# Antibody variants against tRNA selenocysteine 1-associated protein 1

Target, tRNA selenocysteine 1-associated protein 1: MAASLWMGDLEPYMDENFISRAFATMGETVMSVKIIRNRLTGIPAGYCFVEFADLATAEKCLHKINGKPLPGATPLLSLQLPHLGS

Starting antibody Fv, numbered sequentially along its heavy (H:) and light (L:) chains: VH: EVQLVESGGGLVQPGRSLRLSCTASGFTLSDHSMSWVRQAPGKGLEWVAEIKNEAFNYHTEYAESVKGRFTISRDDSKSIVYLQMNSLRTEDTALYYCTRMKRVMGILLRGSDRNKPVWGKGTTVTVSS VL: DIQMTQSPSSVSASVGDRVTITCRASQSIGKFLNWYQQKPGKAPKLLIYAASFLESGVPSRFSGSGSGTDFTLTISSLQPEDFASYFCQQSFNTPYTFGGGTKVEME

Modelled complex:
């Protein structure tokens, strides 16, 4: 049964690919990542939804990363990071 | 200064209708799912309804006890959530809270308060002959 | 619908006592269980989410445990401000049902 995880406090450099790789680094395969953007302006709202193939994986990720930076996150950075591409 | 303020409660006869309003301030309503929870006098809490935001196509869910009679809706441009209550019964008598519940599957990477729960003070609905 | 059975319905206790409240779900809800405190005339206040995580600002004397169907809220040393009613709520599937509540009152 697929399950969605809401994830807030996104930094601007955290696009869909970055987020997917962060979960892969933790050993978890995501089905999709949807960054929420203002419908008219396209500006990111600062949160996303991450879809997993099953609830158990989503629960594990909830408990593992709530209140913590994602793998690969850059602390203190307020500017675009050139090294975030793949 | 995040707030939820409910209004529209009152005394009505069985079979009548009421519409409750919940005005949100201090946060962007359109980023959040919203719920109604009620509490009959001297009784426990009962979840009533939820409406999701645009990202989930405004999907709604209802407790079985109110399904078909109550309709939750939202107007994000006005920062208001509504509960339309039709065919009211005496067992609907309660204090009705509007709430932004903590997301079931919510993570905050920096621990901001965007997933902090918020409750209003409630509005009283009394259904009596 | 997932039924939440909470016990006991009331507890008489003194300041300093250890208080344990239990909640049982009619089917597995994983760890998707919240605990709330409610004082008379006030809205509920979230204490514990995801079975065992303290909400911000909640004293560490409150703890939660359990997974699946059986859950426990523990107050390790009851304080005067802890006399209140306590509710569990499953957050697994709609309708997000509450337990019947436990009133913790002064002996």
């Amino acid at each position: 049964m697929a399950a969605s995880l809401w994830m807030g406090d996104l930094e601007p450099y955290m696009d869909e690919n970055f987020i997917s790789r962060a979960f892969a680094t933790m050993g978890e395969t995501v089905m999709s990542v949807k960054i929420i953007r203002n419908r008219l302006t396209g500006i990111p709202a600062g949160y996303c939804f991450v879809e997993f193939a099953d609830l158990a994986t989503a629960e594990k990720c909830l408990h593992k990363i709530n209140g913590k930076p994602l793998p690969g996150a850059t602390p203190l950075l307020s500017l675009q990071l050139p090294h975030l591409g793949s | 200064e995040v707030q939820l303020v409910e209004s529209g409660g009152g005394l009505v006869q069985p079979g009548r209708s009421l519409r409750l309003s919940c005005t949100a301030s201090g946060f962007t309503l359109s980023d959040h799912s919203m719920s109604w929870v009620r509490q009959a006098p001297g009784k426990g809490l009962e979840w009533v309804a939820e409406i999701k935001n645009e990202a989930f196509n405004y999907h709604t869910e209802y407790a079985e006890s109110v399904k078909g009679r109550f309709t939750i809706s939202r107007d994000d441009s006005k920062s208001i959530v509504y509960l339309q209550m039709n065919s009211l019964r005496t067992e609907d008598t309660a204090l009705y809270y509007c709430t932004r519940m903590k997301r079931v599957m919510g993570i905050l990477l920096r621990g901001s308060d965007r997933n902090k729960p918020v409750w209003g003070k409630g509005t009283t609905v009394t259904v009596s002959s | 619908d997932i039924q939440m059975t909470q016990s006991p319905s009331s507890v008489s206790a003194s300041v300093g006592d250890r208080v344990t409240i239990t909640c049982r779900a009619s089917q597995s809800i994983g760890k998707f269980l919240n605990w709330y405190q409610q004082k008379p005339g006030k809205a509920p206040k979230l204490l514990i989410y995801a079975a065992s995580f303290l909400e911000s600002g909640v004293p560490s004397r409150f703890s939660g445990s359990g997974s699946g169907t059986d859950f426990t809220l523990t107050i390790s040393s009851l304080q005067p401000e802890d006399f209140a009613s306590y509710f569990c709520q499953q957050s697994f599937n709609t309708p997000y049902t509450f337990g019947g509540g436990t009133k913790v009152e002064m002996e």

All structures and binding effects here come from computation, not measurement.

## Round 1: H:G106→T + H:L109→F

Both mutations lie in CDR-H3. H:G106 grazes W6, L62 and N66 of the target, whose residues carry no prefix. H:L109 rests against M7, M14 and L70 and shares a backbone hydrogen bond with G8.

According to the prediction, this variant binds far worse than the parent sequence, here the starting design, and it is dropped. No reliable binding mode emerges. Either larger side chain may crowd the loop against the target.

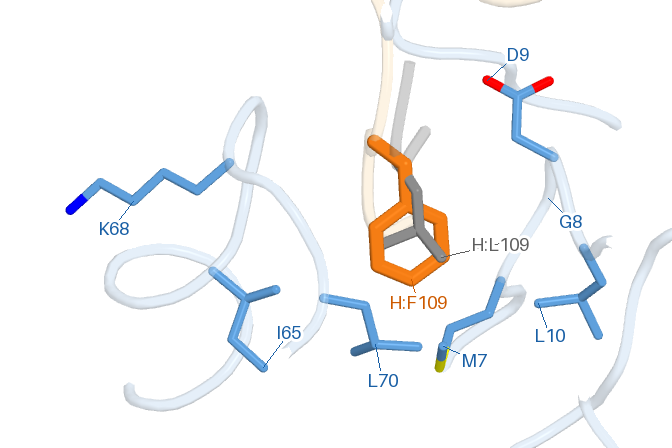
H:L109→F, with the old side chain in gray, the new one in orange, and target residues including M7, G8 and L70 in blue. The close-ups each come from a single predicted structure, whose polar contacts are dashed; the description keeps to bonds found in a majority of the models.

## Round 2: H:G106→T + H:L108→I

The same threonine is now paired with a mutation at H:L108, which lies across W6, G8 and D9 while its backbone hydrogen-bonds to N66 and G67.

Modeling suggests that the pair greatly loosens binding, so the parent sequence stays. The new contacts are uncertain. Threonine and isoleucine both branch next to the backbone, which may be awkward where the chains approach so closely.

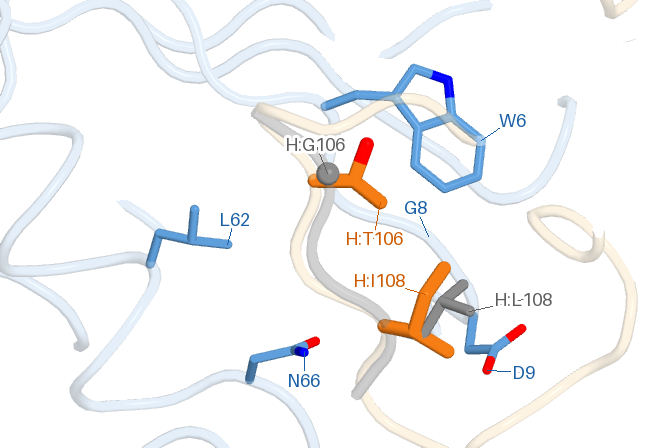
H:G106→T + H:L108→I with target W6, G8, D9, L62 and N66.

## Round 3: H:G111→H

H:G111, further along CDR-H3, hydrogen-bonds to D9 through its backbone.

For predicted binding, H:G111→H is highly detrimental and is not kept. This mutation alone leaves the antibody without a dependable placement. The loop probably needs glycine's small size or its unusual backbone angles to fit beside D9.

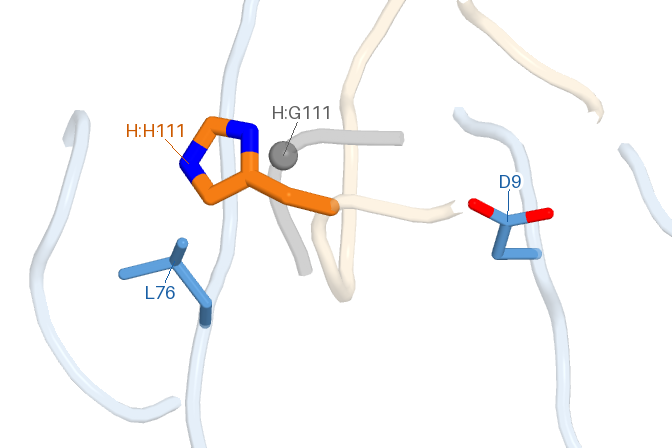
H:G111→H with target D9 and L76.

## Round 4: H:R114→Y + L:Y49→H

H:R114 in CDR-H3 forms a salt bridge with D9 and hydrogen-bonds to the backbone of A45 and G46. The framework residue L:Y49 only brushes N66.

In the model, the variant engages the target much less strongly than the parent sequence does and is discarded. Its geometry is unresolved. Tyrosine cannot replace the salt bridge, a plausible cost, though the light-chain mutation may contribute.

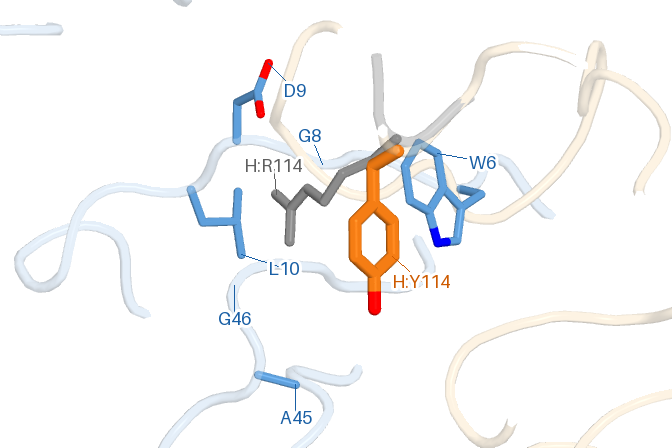
H:R114→Y overlaid on the parent's pose, with target D9, A45 and G46.

## Round 5: H:E54→Q + H:L108→K

H:E54 in CDR-H2 forms a salt bridge with R39, while H:L108 covers W6, G8 and D9.

The result is likely a far poorer binder than the parent sequence, which is retained. With no trustworthy complex to inspect, chemistry suggests two costs: glutamine gives up a charge pair, and lysine puts a charge where leucine offers a nonpolar surface to W6.

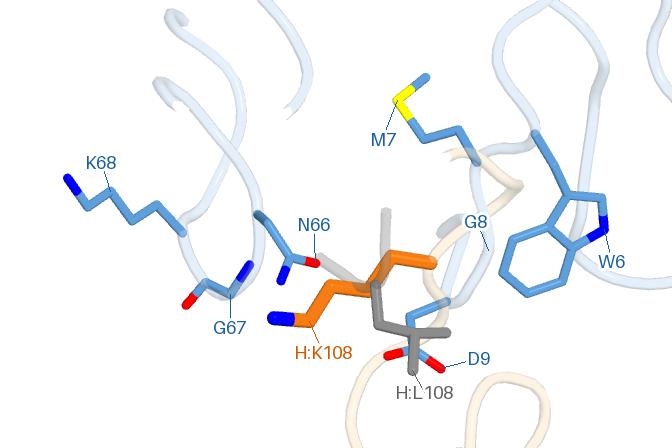
H:L108→K overlaid on the parent's pose, with target W6, G8, D9, N66 and G67.

## Round 6: H:M105→I + H:I107→Q

In CDR-H3, H:M105 contacts L5, A58 and E59, and H:I107 nestles among L5, M7, L62, I65 and N66. Both make backbone hydrogen bonds with W6, and H:I107 also with G8.

The variant is predicted to bind far worse than the parent sequence and is set aside. It finds no convincing fit. Burying a polar amide in a largely hydrophobic pocket is a likely penalty, although the effect of H:I105 cannot be separated.

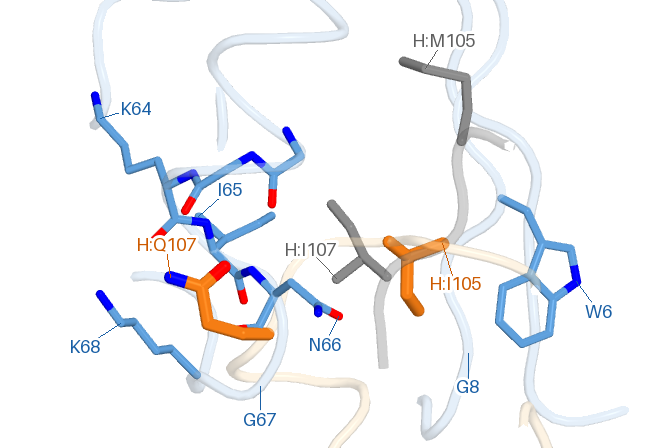
H:M105→I + H:I107→Q overlaid on the parent's pose, with target W6, G8, L62 and I65.

## Round 7: H:R103→T + H:I107→W

H:R103 in CDR-H3 leans on W6, and H:I107 fills the pocket between the target's strand and helix.

Modeling suggests that these mutations sharply weaken binding relative to the parent sequence, and neither is kept. The bound arrangement is unclear. Tryptophan is hydrophobic but may be too large for the pocket, and threonine may cover W6 less well.

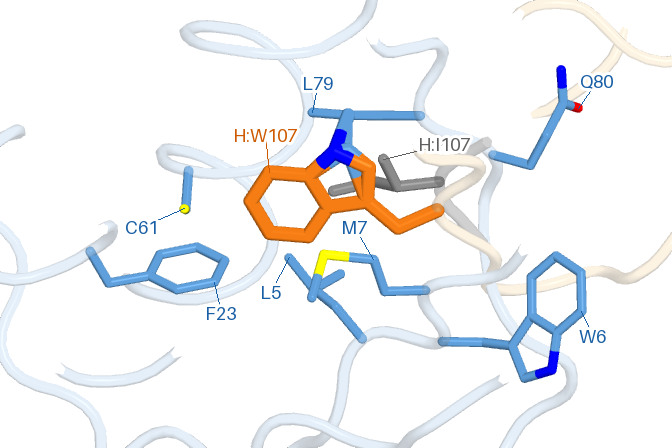
H:I107→W with target L5, W6, M7, F23 and C61.

## Round 8: H:R103→P + H:N115→Y

H:R103 and H:N115 sit toward opposite ends of CDR-H3, and both touch W6.

For computed binding, the pair is strongly beneficial, and this variant becomes the parent sequence. Both new residues still contact W6. L:K31 gains a backbone hydrogen bond to E59, and L:F32 reaches L5 and L62. Meanwhile Y47 loses its packing with H:D31 and its hydrogen bond with H:N53, and H:M105 leaves A58.

Proline may stiffen the loop in a useful shape, while tyrosine offers the tryptophan a broad aromatic surface. Either or both could account for the gain.

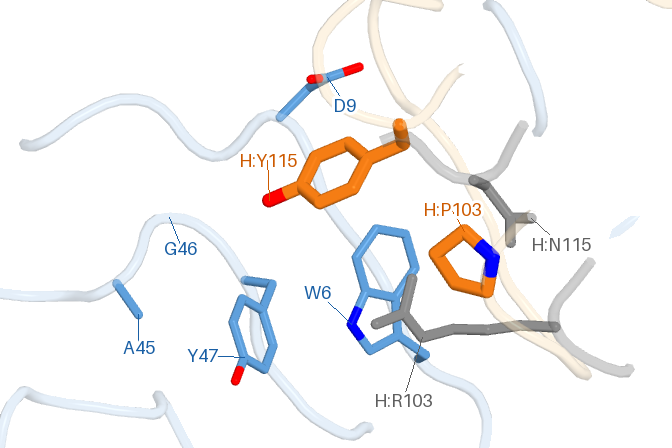
H:R103→P + H:N115→Y with target W6, D9 and Y47.

## Round 9: H:A55→I + H:I107→Y

H:A55 in CDR-H2 skims I36 and Y47. H:I107 remains enclosed by L5, M7, L62 and I65.

The variant is expected to engage the target much less strongly than the new parent sequence and is dropped. Its contacts cannot be assigned with confidence. As in round 7, an aromatic ring may overfill the pocket, though both rounds include a second mutation.

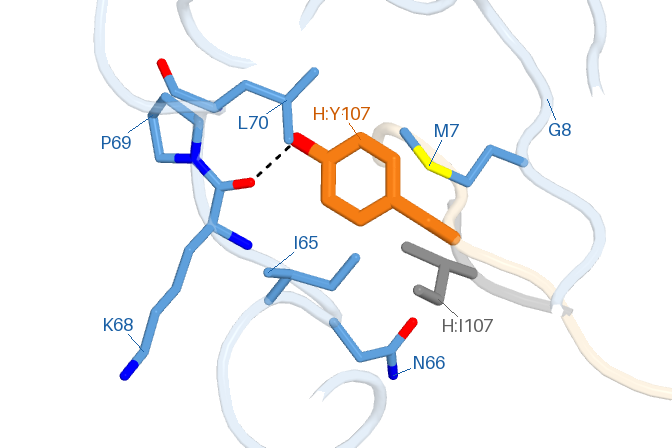
H:I107→Y with target M7, G8, I65 and L70.

## Round 10: H:L109→Y + H:Y115→F

H:L109 now contacts M7 and L70, with backbone hydrogen bonds to G8 and K68. H:Y115 lies against W6.

Together these mutations likely make a far poorer binder than the parent sequence, which stands. No credible complex results. Both aromatic replacements of H:L109 accompany large losses, hinting that a rigid ring fits this patch badly, but neither is tested alone.

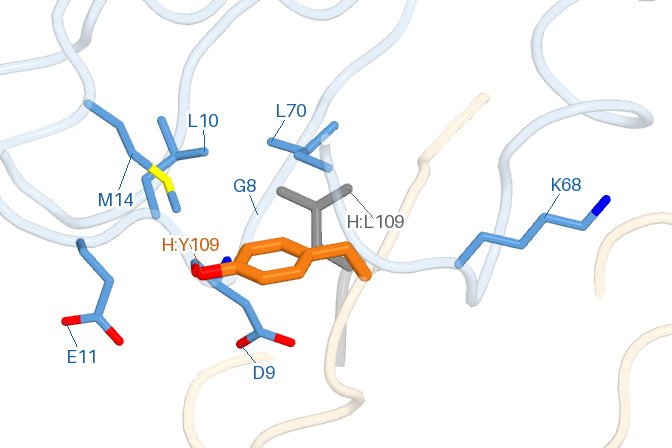
H:L109→Y with target G8, M14, K68 and L70.

## Round 11: H:P103→T + H:R110→Y

H:P103 touches W6. H:R110, also in CDR-H3, lies along D9, hydrogen-bonds to it through the backbone, and forms a salt bridge with E11.

According to the prediction, the variant binds far worse than the parent sequence, so it is discarded. Threonine still meets W6, and tyrosine keeps the backbone bond while touching D9, E11 and P69. H:M105 gains contact with L5, but L:F32 loses L5 and L62. The missing salt bridge, a more flexible loop, or both may outweigh the new packing.

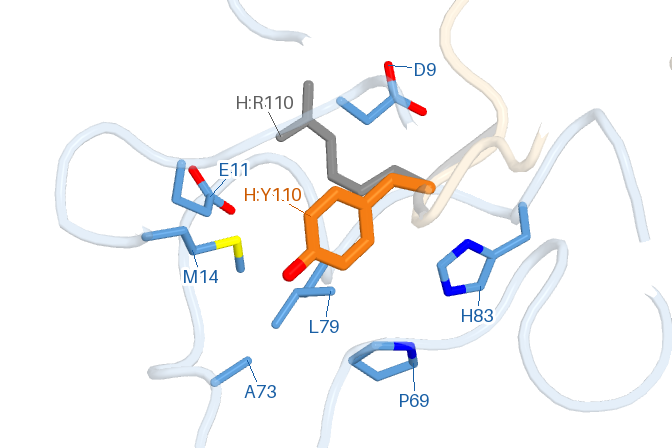
H:R110→Y with target D9, E11, M14 and P69.

## Round 12: H:N53→E + H:E54→S

In the current parent sequence, these CDR-H2 neighbors make only glancing contacts, H:N53 with Y47 and H:E54 with R39.

The modeled complex suggests that the pair tightens binding, and both mutations are carried forward. H:E53 hydrogen-bonds to Y47, H:S54 stays marginal beside R39, and L:K31 gains packing against E59. The acidic group may be better used at position 53, where it can reach the tyrosine hydroxyl, though serine's share is unknown.

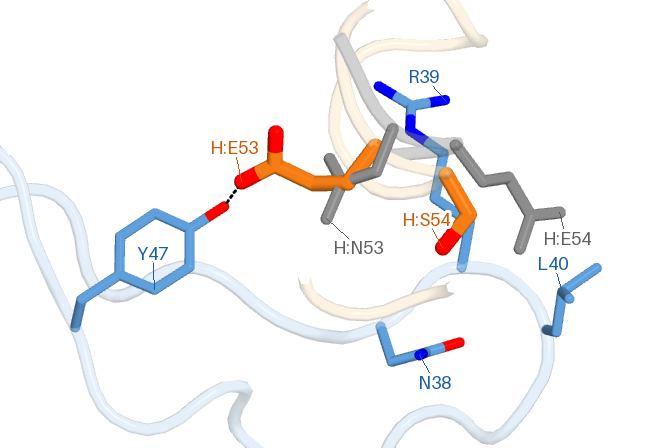
H:N53→E + H:E54→S with target R39 and Y47.

## Round 13: H:L109→S

H:L109 presses its side chain against M7 and L70 and pairs its backbone with G8.

For predicted binding, serine is severely detrimental, and leucine stays. The model no longer settles on a reliable interface. Serine could in principle make the same backbone bond, so this lone mutation points to the side chain. Taken with the aromatic variants, it suggests a need for a medium-sized aliphatic group.

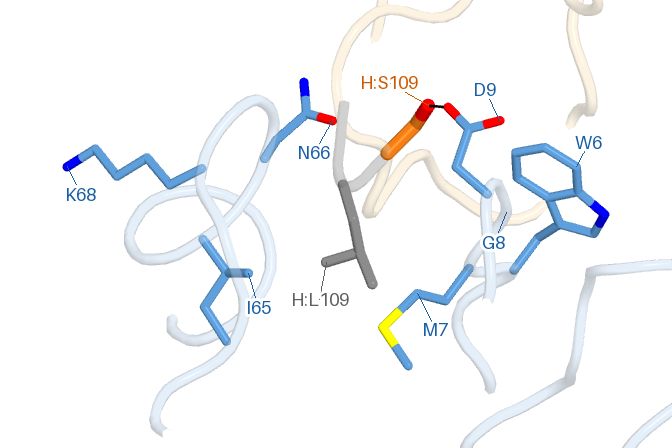
H:L109→S with target M7, G8, I65 and K68.

## Round 14: H:L108→N + L:Y49→F

H:L108 touches W6, and its backbone bonds to N66 and G67. L:Y49 now also hydrogen-bonds to N66.

As computed, the variant engages the target far less strongly than the parent sequence and is not kept. Its placement is doubtful. Asparagine is probably a poor substitute for leucine beside W6, and phenylalanine lacks the hydroxyl for bonding to N66.

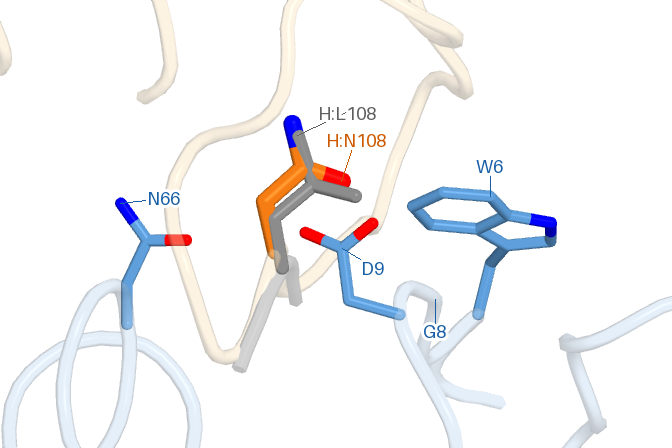
H:L108→N with target W6, G8, D9 and N66.

## Round 15: H:F56→L

H:F56 in CDR-H2 sits on a hydrophobic patch formed by I36, Y47 and F49.

With leucine here, the antibody is likely a better binder, and it becomes the parent sequence. Leucine touches the same residues, so the contacts alone do not explain the gain. A smaller, more flexible side chain may settle onto the patch with less strain.

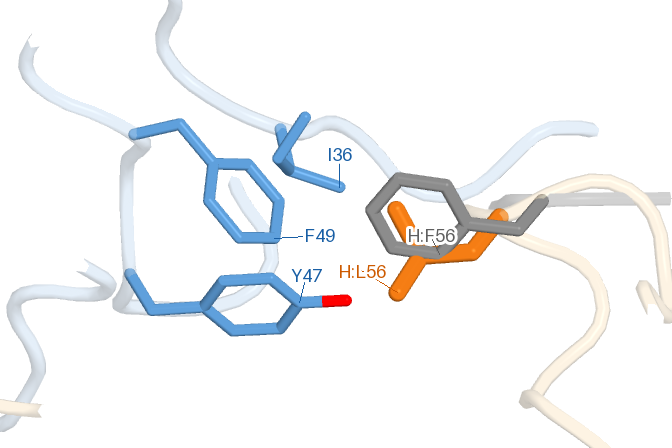
H:F56→L with target I36, Y47 and F49.

## Round 16: H:L108→I + H:Y115→F

Both original side chains contact W6, and the H:L108 backbone bonds to N66 and G67.

The prediction has this variant binding worse than the parent sequence, which is retained. H:I108 preserves the backbone bonds but loses W6, and H:L109 loses M14. H:F115 touches W6, G8 and D9. Leucine's shape therefore seems to matter beyond its hydrophobicity, although removing the tyrosine hydroxyl may also have a cost.

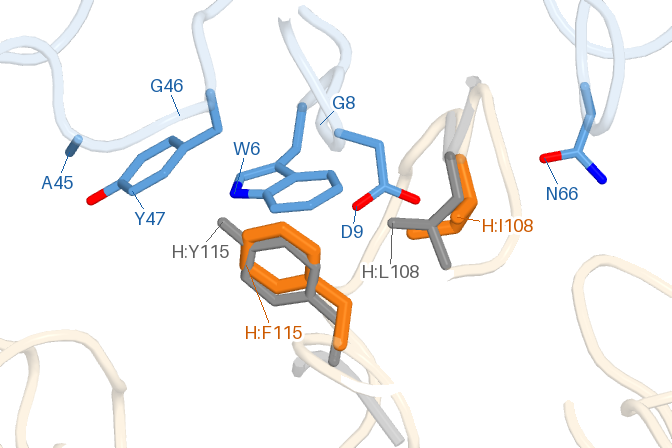
H:L108→I + H:Y115→F with target W6, G8, D9 and N66.

## Round 17: H:Y115→H + L:K31→N

H:Y115 rests on W6. L:K31 in CDR-L1 lies against target histidine H63 and makes a backbone hydrogen bond to E59.

The modeled complex suggests looser binding than with the parent sequence, so the pair is dropped. H:H115 still contacts W6, but L:N31 only grazes E59, L62 and H63. A weaker hold on the helix, a smaller ring against W6, or both could be responsible.

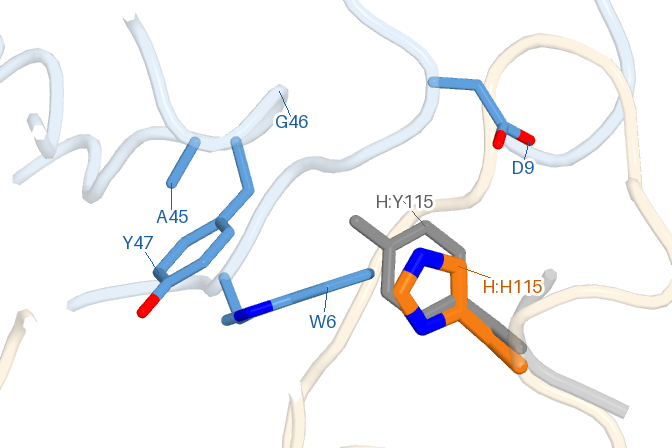
H:Y115→H with target W6, D9 and Y47.

## Round 18: H:P103→E + H:R114→E

H:P103 contacts W6, and H:R114 hydrogen-bonds to the backbone of A45.

For modeled binding, the pair is highly detrimental, and the parent sequence is unchanged. No dependable structure is obtained. Added negative charge may be repelled by D9 and E11, and the loop also loses proline's rigidity and arginine's hydrogen-bond donors.

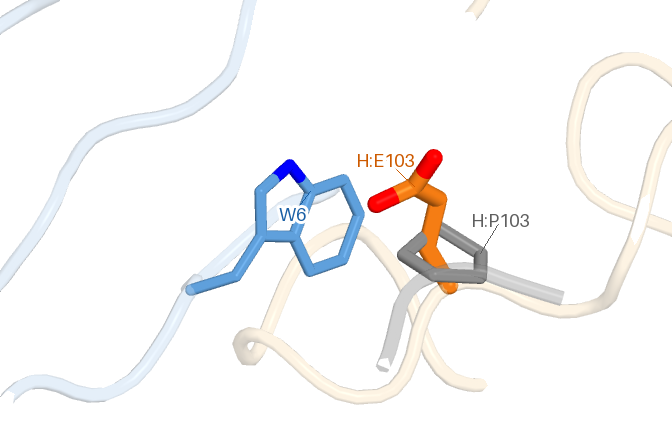
H:P103→E overlaid on the parent's pose, with target W6.

## The design with H:N53→E + H:E54→S + H:F56→L + H:R103→P + H:N115→Y

The best design is the round 15 variant, which also carries the mutations of rounds 8 and 12. It is predicted to bind far better than the starting antibody, through a confidently modeled interface.

Final sequence: VH: EVQLVESGGGLVQPGRSLRLSCTASGFTLSDHSMSWVRQAPGKGLEWVAEIKESALNYHTEYAESVKGRFTISRDDSKSIVYLQMNSLRTEDTALYYCTRMKPVMGILLRGSDRYKPVWGKGTTVTVSS VL: DIQMTQSPSSVSASVGDRVTITCRASQSIGKFLNWYQQKPGKAPKLLIYAASFLESGVPSRFSGSGSGTDFTLTISSLQPEDFASYFCQQSFNTPYTFGGGTKVEME

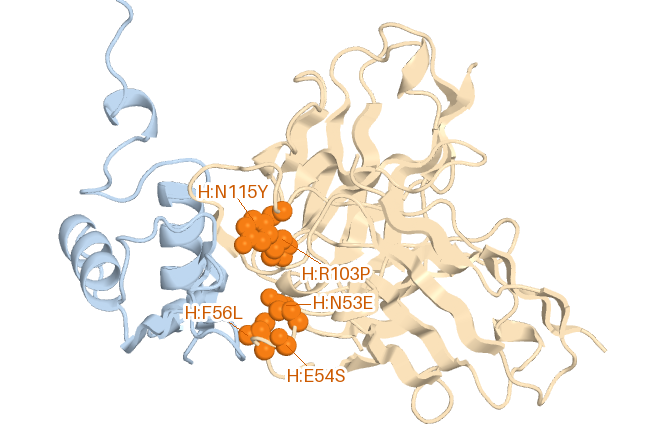
The whole final complex, with the target in pale blue, the antibody in pale orange, and the side chains that differ from the start as orange spheres.

## What the predictions favor for this target

The predictions favor a CDR-H3 whose backbone pairs with the target strand at W6 and G8 and whose center is aliphatic. H:I107 fills the pocket of L5, M7, L62 and I65, H:L108 covers W6, and H:L109 meets M7, M14 and L70. Every variant that alters one of these fares worse, though only H:L109→S is tested alone. Proline at H:103 together with tyrosine at H:115 is the preferred way to surround W6.

Near the acidic D9 and E11, the models favor keeping arginine at H:110 and H:114, glycine at H:111, and the hydrogen bonds of H:S112. In CDR-H2 they prefer leucine to phenylalanine at H:56, and a glutamate at H:53 that reaches Y47, paired with serine at H:54. The light chain supports the interface along the target helix and N66 through L:K31, L:F32, L:Y49, L:F53 and L:F92.

The predictions argue against aromatic or polar replacements at H:107 and H:109, polar or β-branched residues at H:108, added bulk at H:G106 and H:G111, and new negative charge at H:103 and H:114.